Antibody Fv designs against ribosomal protein S13 from Bacteroidota

Target sequence: MSLRRIILSIKDIQRLTGRSERQSRRILVAVRKKLGKQPRQPVSIQEYCRYTGLHEEDVARYLGIYE

Starting Fv, with VH and VL each numbered sequentially: VH: QVQLQQSGAEVKKPGESLKISCEASGYNFAYHWLGWVRQMPGKGLEWMGIILPSNSETRYSPPFQGQVTITADRSITTAYLEWSSLKASDTAMYYCARAATPKPSSFLDPWGQGTLVTVSS VL: DIQMTQSPDSLAVSLGERATINCESSQTLSRSTIGNDPLAWYQQKPGQPPKLLISWADDRKSGVPDRFSGSGSGTSFTLTISSLQAEDVAVYYCQQFYSLPLTFGQGTRLEIK

Here is the predicted structure of the unmutated complex.
Amino acid sequence: MSLRRIILSIKDIQRLTGRSERQSRRILVAVRKKLGKQPRQPVSIQEYCRYTGLHEEDVARYLGIYE
Amino acid sequence: QVQLQQSGAEVKKPGESLKISCEASGYNFAYHWLGWVRQMPGKGLEWMGIILPSNSETRYSPPFQGQVTITADRSITTAYLEWSSLKASDTAMYYCARAATPKPSSFLDPWGQGTLVTVSS
Amino acid sequence: DIQMTQSPDSLAVSLGERATINCESSQTLSRSTIGNDPLAWYQQKPGQPPKLLISWADDRKSGVPDRFSGSGSGTSFTLTISSLQAEDVAVYYCQQFYSLPLTFGQGTRLEIK
């Protein structure tokens, strides 16, 4: 299974959570901290799914990035 | 913009069948859960069930399991709520509403305008 | 199944005053994951469908006036209207989305005193 895009965006978080842009930025900050990343390091969709327990395949279909 | 347009009001007699519709636009219908909520006259909101149109997976609230059927037609981006035999106690306003997350357990946004179903002798 | 209980069933508040509506769940809605508790608030005016006000206990939907706020966690949640306006006359519902079946509070009718 392949993805057209690997890096998680703020808009992806908005769509996956239904939260505002502001709250979605806060979520990304929190995810980075939990993953031991630096403040601007990218987070992959795979890492987000592993951390949140969402299935990668379902997320990819929901976001429209599944090949 | 995301919109849910429901079919018009219905006046029916007990024992008749009915299928009401919810036409979606402005988003990828197949991959977002779409639910149905009942509101009996003067009463609160009751979640009836939800469907994922891509695979027709459905979940029903226990009181509605076996009492109604939820279906979807991806080709016209429309979901349906169907009774095989209406009862007077089915008199209510029925809303469709979209899950705002990828899970069936989700808050709902947006809502359709509602379909009033009146069942009386 | 998770039962949601609102209080009061109805209240009357003077224009410009604070209105407070409480919602209690029969079990905790907290998880050990990132994010707030899965609790939403809806407003329903006469003859209209419900409208989402607040998701995730405190996340106000875009376009909802900032006089509306949500708070709480675990089993106890609050919707506050800091300065009541005439157009806020409605029935308010809380809803858990922790697990299926989704359940709503019985509703709180808000009127002008």
């Amino acid at each position: 299974m392949s993805l057209r895009r690997i890096i998680l965006s703020i808009k992806d978080i908005q769509r996956l959570t239904g939260r505002s842009e502001r709250q979605s930025r806060r979520i990304l900050v929190a995810v980075r901290k939990k993953l031991g990343k630096q403040p601007r390091q990218p987070v992959s969709i795979q890492e987000y799914c592993r951390y949140t327990g969402l299935h990668e395949e379902d997320v990819a279909r929901y976001l429209g990035i599944y090949e | 913009q995301v919109q849910l347009q429901q079919s018009g009001a219905e006046v029916k007699k007990p024992g008749e069948s009915l299928k009401i519709s919810c036409e979606a636009s402005g988003y990828n219908f197949a991959y977002h859960w779409l639910g149905w909520v009942r509101q009996m006259p003067g009463k609160g909101l009751e979640w009836m069930g939800i469907i994922l149109p891509s695979n027709s997976e459905t979940r029903y609230s226990p009181p509605f399991q076996g009492q109604v059927t939820i279906t979807a037609d991806r080709s016209i981006t429309t979901a349906y709520l169907e009774w095989s035999s209406l009862k007077a106690s089915d008199t209510a306003m029925y809303y469709c509403a979209r899950a705002a997350t990828p899970k069936p357990s989700s808050f709902l946004d947006p809502w359709g305008q509602g379909t009033l179903v009146t069942v009386s002798s | 199944d998770i039962q949601m209980t609102q209080s009061p069933d109805s209240l009357a508040v003077s224009l410009g005053e604070r209105a407070t509506i409480n919602c209690e769940s029969s079990q905790t809605l907290s998880r050990s994951t990132i994010g707030n508790d899965p609790l939403a608030w809806y407003q329903q005016k006469p003859g209209q469908p419900p409208k989402l006000l607040i998701s995730w206990a405190d996340d106000r939907k875009s376009g909802v006036p900032d006089r509306f706020s949500g708070s709480g966690s675990g089993t106890s949640f609050t919707l506050t209207i800091s300065s009541l306006q005439a157009e806020d006359v409605a029935v308010y519902y809380c809803q858990q989305f922790y697990s299926l079946p989704l359940t709503f509070g019985q509703g709180t009718r808000l009127e002008i005193k």

All structures and binding outcomes here are computed predictions, and none has been measured in an experiment.

Variant 1. VL N36D changes a CDR-L1 asparagine that only grazes target R19. It scores level with the starting design, which remains the reference, the best design so far. The aspartate forms a salt bridge with R19, but VH K103 loses its packing on target L54, and VL I34 its packing on target A30. These losses may cancel the benefit of the charge pair.

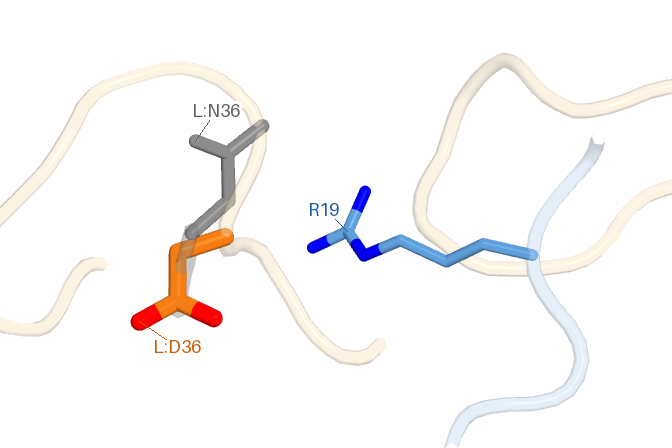
VL N36D beside target R19, with the old side chain in gray, the new one in orange and the target in blue. Here and below, any dashes link polar atoms that lie close in one sampled model; some don't hold up in repeat predictions, and the text doesn't count them.

Variant 2. VH A100T/T101L/P102L alters a stretch of CDR-H3. A100 lightly touches target R15, T17, G18 and Y62, T101 packs against target T17, and P102 rests on target L16 and Y62. The variant scores below the reference and has no reliable predicted pose. Larger side chains may crowd this stretch, though the effect of each cannot be separated.

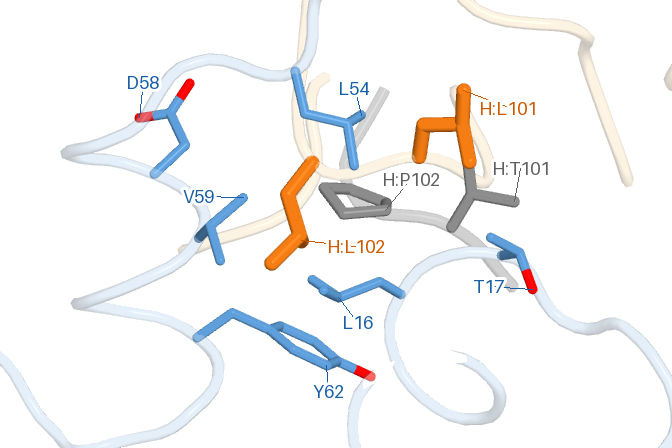
VH P102L and T101L with target L16, T17, L54, D58, V59 and Y62.

Variant 3. VL N36G removes the side chain that brushes target R19. This scores above the reference and replaces it. The glycine also makes only marginal contact with R19, so contacts do not explain the gain. Glycine may let CDR-L1 bend more comfortably beside the arginine.

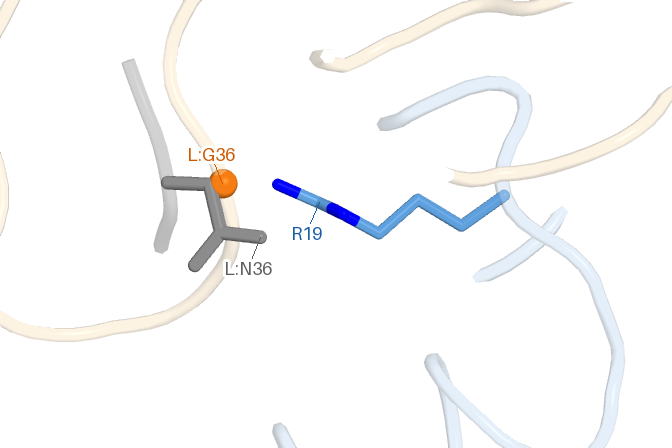
VL N36G beside target R19.

Variant 4. VH Y31I/T101Y comes together with VL D59R. Y31, in CDR-H1, lies against target R61, and T101 against target T17. D59, in CDR-L2, packs on target R19 and Q23 and hydrogen-bonds to target S20, including its backbone. The combination scores far below the reference, with no dependable pose. An arginine near R19 could be repelled and a tyrosine at VH 101 could be too large, but no single change can be blamed.

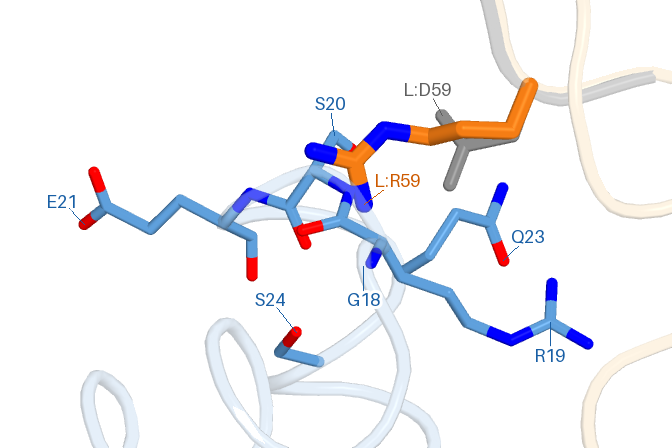
VL D59R, laid onto the earlier design's pose, with target G18, R19, S20, E21, Q23 and S24.

Variant 5. VL W56E replaces a CDR-L2 tryptophan that packs against target R19 and hydrogen-bonds to the backbone of target T17. The result scores below the reference, and its placement on the target is uncertain. Glutamate complements arginine in charge, but it offers neither a broad ring face nor the indole's hydrogen-bond donor, which probably matter more here.

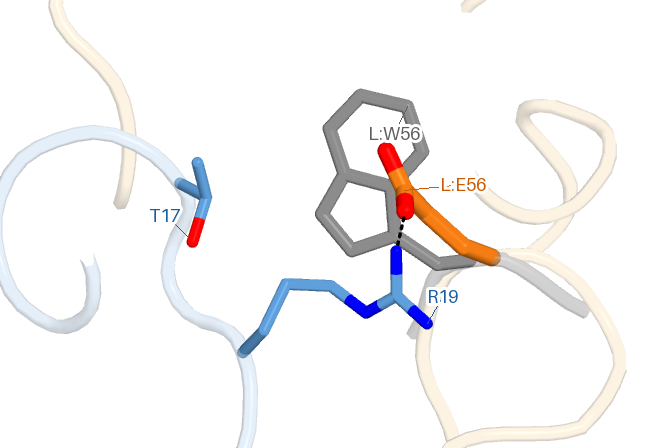
VL W56E with target T17 and R19.

Variant 6. VL G36W puts the largest side chain where glycine just reaches target R19. It scores far below the reference and yields no trustworthy pose. Since asparagine and aspartate are tolerated here and glycine is preferred, the likely cause is too little room or a loop shape that tryptophan disfavors.

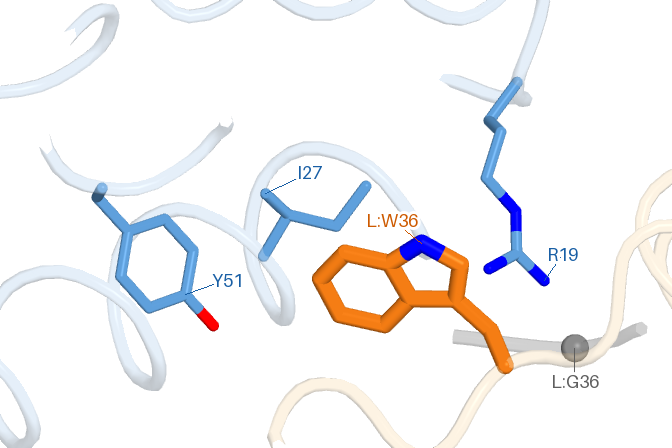
VL G36W with target R19, I27 and Y51.

Variant 7. VL G35A adds a methyl group to the neighboring glycine, which also skims target R19. The variant scores about even with the reference and is not kept. A35 hydrogen-bonds to R19 through its backbone, and VL D58 gains a salt bridge to the same arginine. As in variant 1, extra polar contacts with R19 bring no clear predicted benefit.

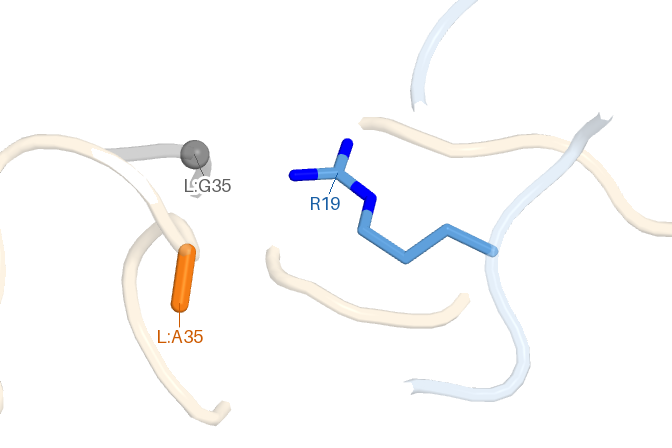
VL G35A beside target R19.

Variant 8. VL I34L/G35V changes the isoleucine resting on target A30 and the glycine at the edge of target R19. The pair scores above the reference, and both changes are carried forward. L34 packs against target I27, V31 and Y51. V35 packs against target T17 and R19 and makes a backbone hydrogen bond to R19, while VL D58 again forms its salt bridge. The polar contacts also appear in variant 7, so the added nonpolar packing is the likelier explanation, though neither change is isolated.

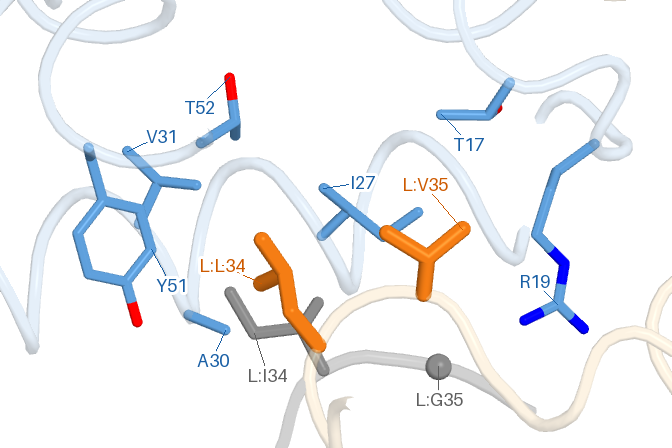
VL I34L and G35V with target T17, R19, I27, A30, V31, Y51 and T52.

Variant 9. VH Y31F/H32Y/T101S changes the residues that pack on target R61, Y62 and T17, respectively. Conservative as these changes look, the variant scores far below the reference and cannot be placed with confidence. Y31 loses a hydroxyl, H32 grows and T101 loses a methyl group, and any of these could disturb a close fit.

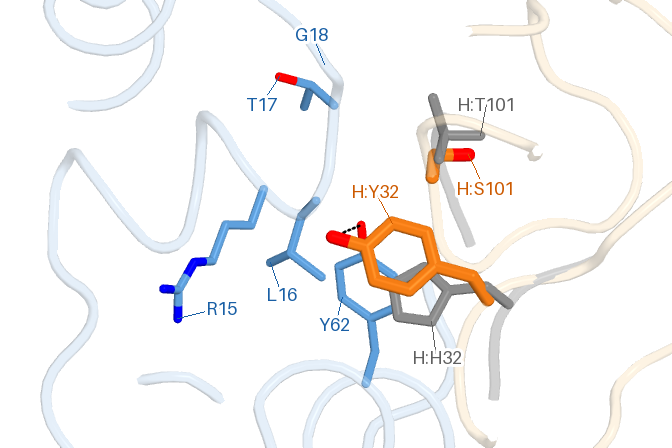
VH T101S and H32Y with target R15, L16, T17, G18 and Y62.

Variant 10. VH K103L replaces a CDR-H3 lysine that makes only slight contact with target L54 in the reference. This single change scores far below the reference, leaving no reliable pose. So light a contact does not explain the drop. The lysine's charge or flexibility may support the loop or suit its exposure to water.

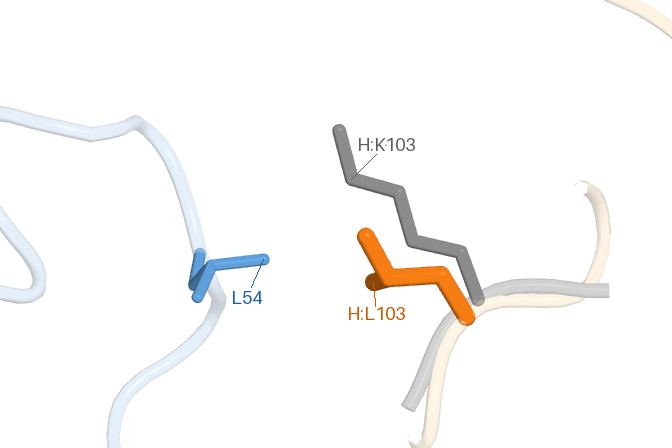
VH K103L, laid onto the earlier design's pose, beside target L54.

Variant 11. VH P102F is combined with VL L34I/V35G, which restores the original residues at those VL positions. P102 rests on target L16 and Y62, L34 on target I27, V31 and Y51, and V35 on target T17 and R19, with a backbone hydrogen bond to R19. The variant scores above the reference and takes its place.

F102 packs against target L16, L54, D58, V59 and Y62 and forms a backbone-to-backbone hydrogen bond with L16. VL I34 now lies on target R26 and I27, and the backbones of VL I34 and G36 both hydrogen-bond to R19. VL G35 keeps only faint contacts, VL D58 loses its salt bridge, and VL D59 loses its packing on R19 and a hydrogen bond to target S20. This sequence differs from variant 3 only by P102F, so that change accounts for the gain over variant 3. It probably helps by filling a largely hydrophobic patch and supplying the backbone NH that proline lacks.

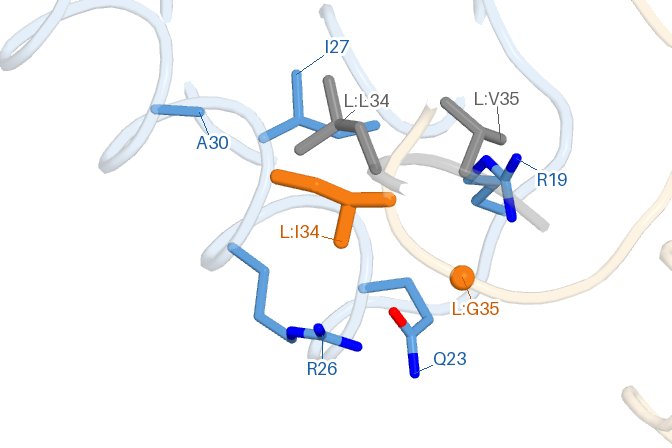
VL L34I and V35G, with the old binder laid onto the new pose, near target R19, Q23, R26, I27 and A30.

Variant 12. VH F102I exchanges the ring that sits among target L16, L54, D58, V59 and Y62 for a branched aliphatic side chain. It scores above the reference, which now carries I102. Isoleucine touches the same residues and keeps the backbone hydrogen bond with L16, so the contacts do not reveal the difference. Its more compact shape may fit with less strain.

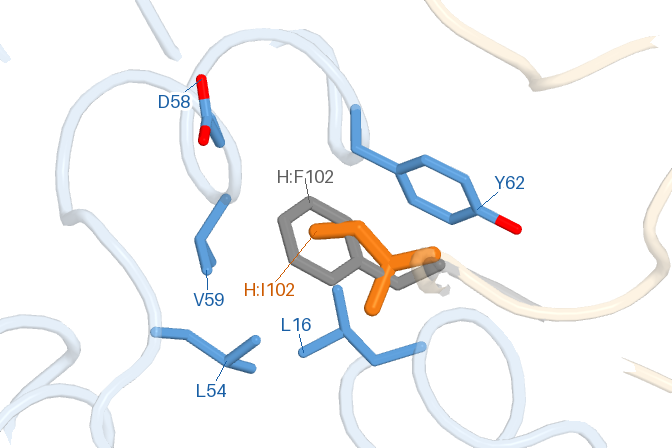
VH F102I with target L16, L54, D58, V59 and Y62.

Variant 13. VL G35V changes a glycine that now lightly touches target R19, Q23 and R26. The design scores far below the reference. V35 packs on target T52 and hydrogen-bonds to R19 through its backbone, while VL G36 loses its own bond to R19. VL I34 gains packing on target Y51, and VL D59 gains packing and a salt bridge with R19. Valine was part of an improvement in variant 8, alongside VL L34 and VH P102, so its effect seems to depend on context. Here it may push CDR-L1 into a less favorable position.

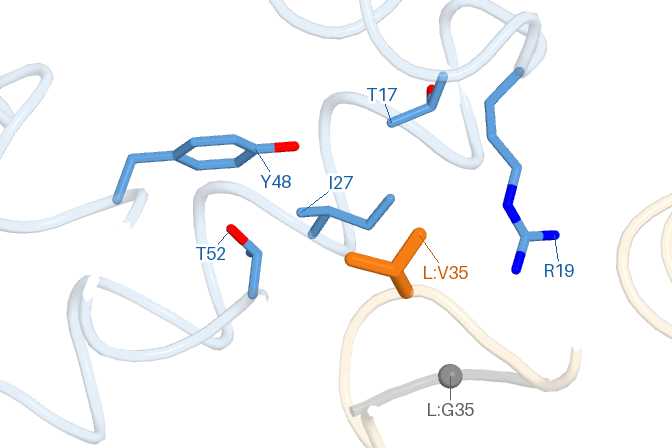
VL G35V, with the old binder laid onto the new pose, near target T17, R19, I27, Y48 and T52.

Variant 14. VH L108F enlarges a CDR-H3 residue that has no consistent contact with the target. It scores much the same as the reference and is left behind. The phenylalanine also stays clear of the target, which probably explains the indifference, although VL D59 gains packing and a hydrogen bond with target S20.

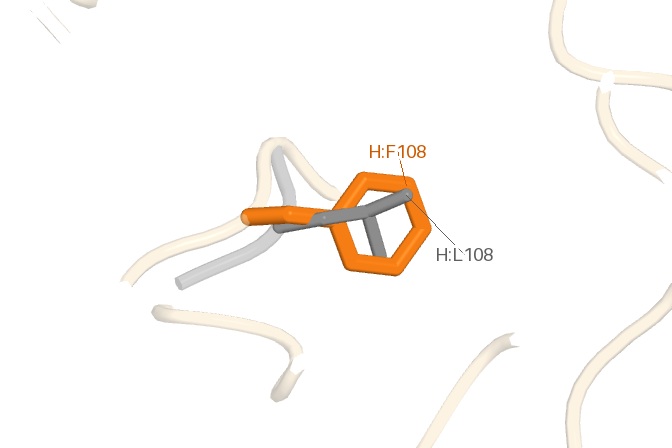
VH L108F, with no target residue close enough to be drawn.

Variant 15. VH K103L/L108F changes both the lysine grazing target L54 and the leucine that lacks a steady target contact. Together they score far below the reference. L103 packs on target L54 and D58, VH A100 gains a backbone hydrogen bond with target G18, VL I34 reaches target Y51, and VL D59 bonds to target S20. VL G36, however, loses its bond to target R19. Variants 10 and 14 point to K103L as the cause, perhaps because a leucine beside target D58 gives up a favorable charge attraction.

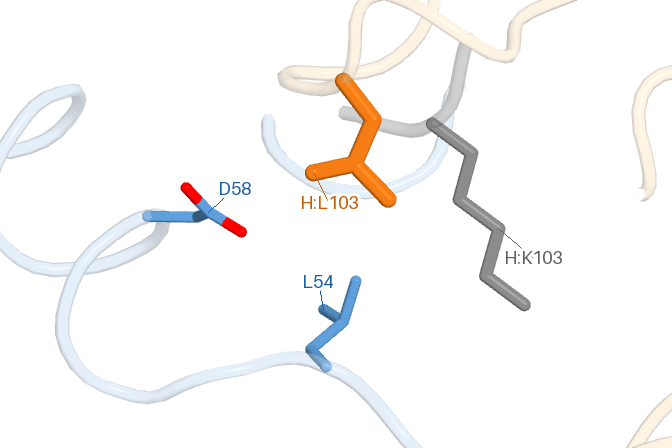
VH K103L with target L54 and D58.

Variant 16. VH T101I replaces the threonine packed against target T17 with a larger branched residue that has no hydroxyl. It scores far below the reference, and no convincing pose emerges. Every variant that alters this position fares poorly, but only this one isolates it. The site may need both threonine's size and its polarity.

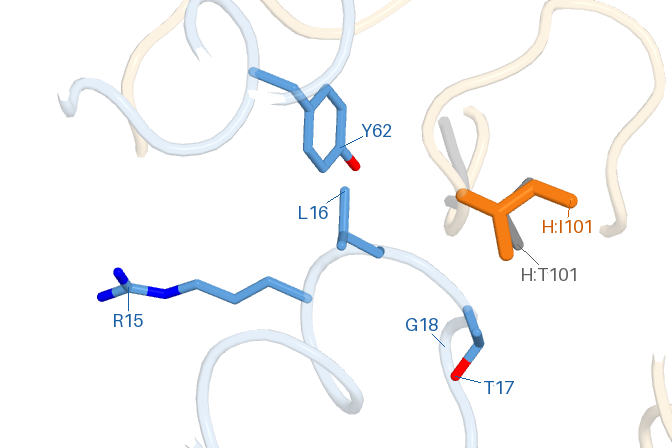
VH T101I with target R15, L16, T17, G18 and Y62.

The best design overall is variant 12. It differs from the start only by VH P102I and VL N36G, scores far above it, and has a confidently predicted interface.

Final sequence: VH: QVQLQQSGAEVKKPGESLKISCEASGYNFAYHWLGWVRQMPGKGLEWMGIILPSNSETRYSPPFQGQVTITADRSITTAYLEWSSLKASDTAMYYCARAATIKPSSFLDPWGQGTLVTVSS VL: DIQMTQSPDSLAVSLGERATINCESSQTLSRSTIGGDPLAWYQQKPGQPPKLLISWADDRKSGVPDRFSGSGSGTSFTLTISSLQAEDVAVYYCQQFYSLPLTFGQGTRLEIK

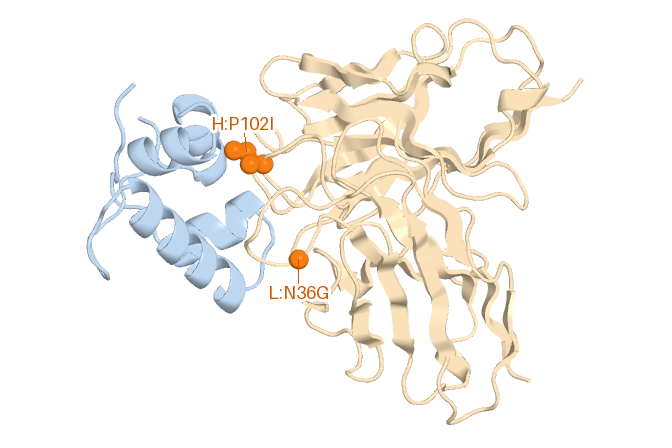
The whole final complex, with the target in pale blue, the binder in pale orange and the side chains that differ from the start as orange spheres.

The predictions favor a binder that fills the largely hydrophobic patch formed by target L16, L54, D58, V59 and Y62. VH 102 does this best with isoleucine, followed by phenylalanine, each also bonding to the backbone of L16. Beside it, VH T101 should stay a small, polar, branched residue against target T17, and VH K103 should keep its lysine despite little direct contact. VH Y31 on target R61, H32 on target Y62 and F107 on target G18 add ring packing, though none is tested alone.

Around target R19, the predictions favor shape and backbone contacts over added charge. VL W56 provides an aromatic face for the arginine and a hydrogen bond to the T17 backbone. Glycines at VL 35 and 36 suit the final pose, in which G36 bonds to R19 and the hydrophobic VL I34 rests on target R26, I27 and A30.

The changes to avoid are tryptophan at VL 36, glutamate at VL 56, isoleucine at VH 101, leucine at VH 103, and valine at VL 35 in the final design's setting. New salt bridges to R19 are a poor guide on their own, since they appear in variants that score above, level with and far below the reference.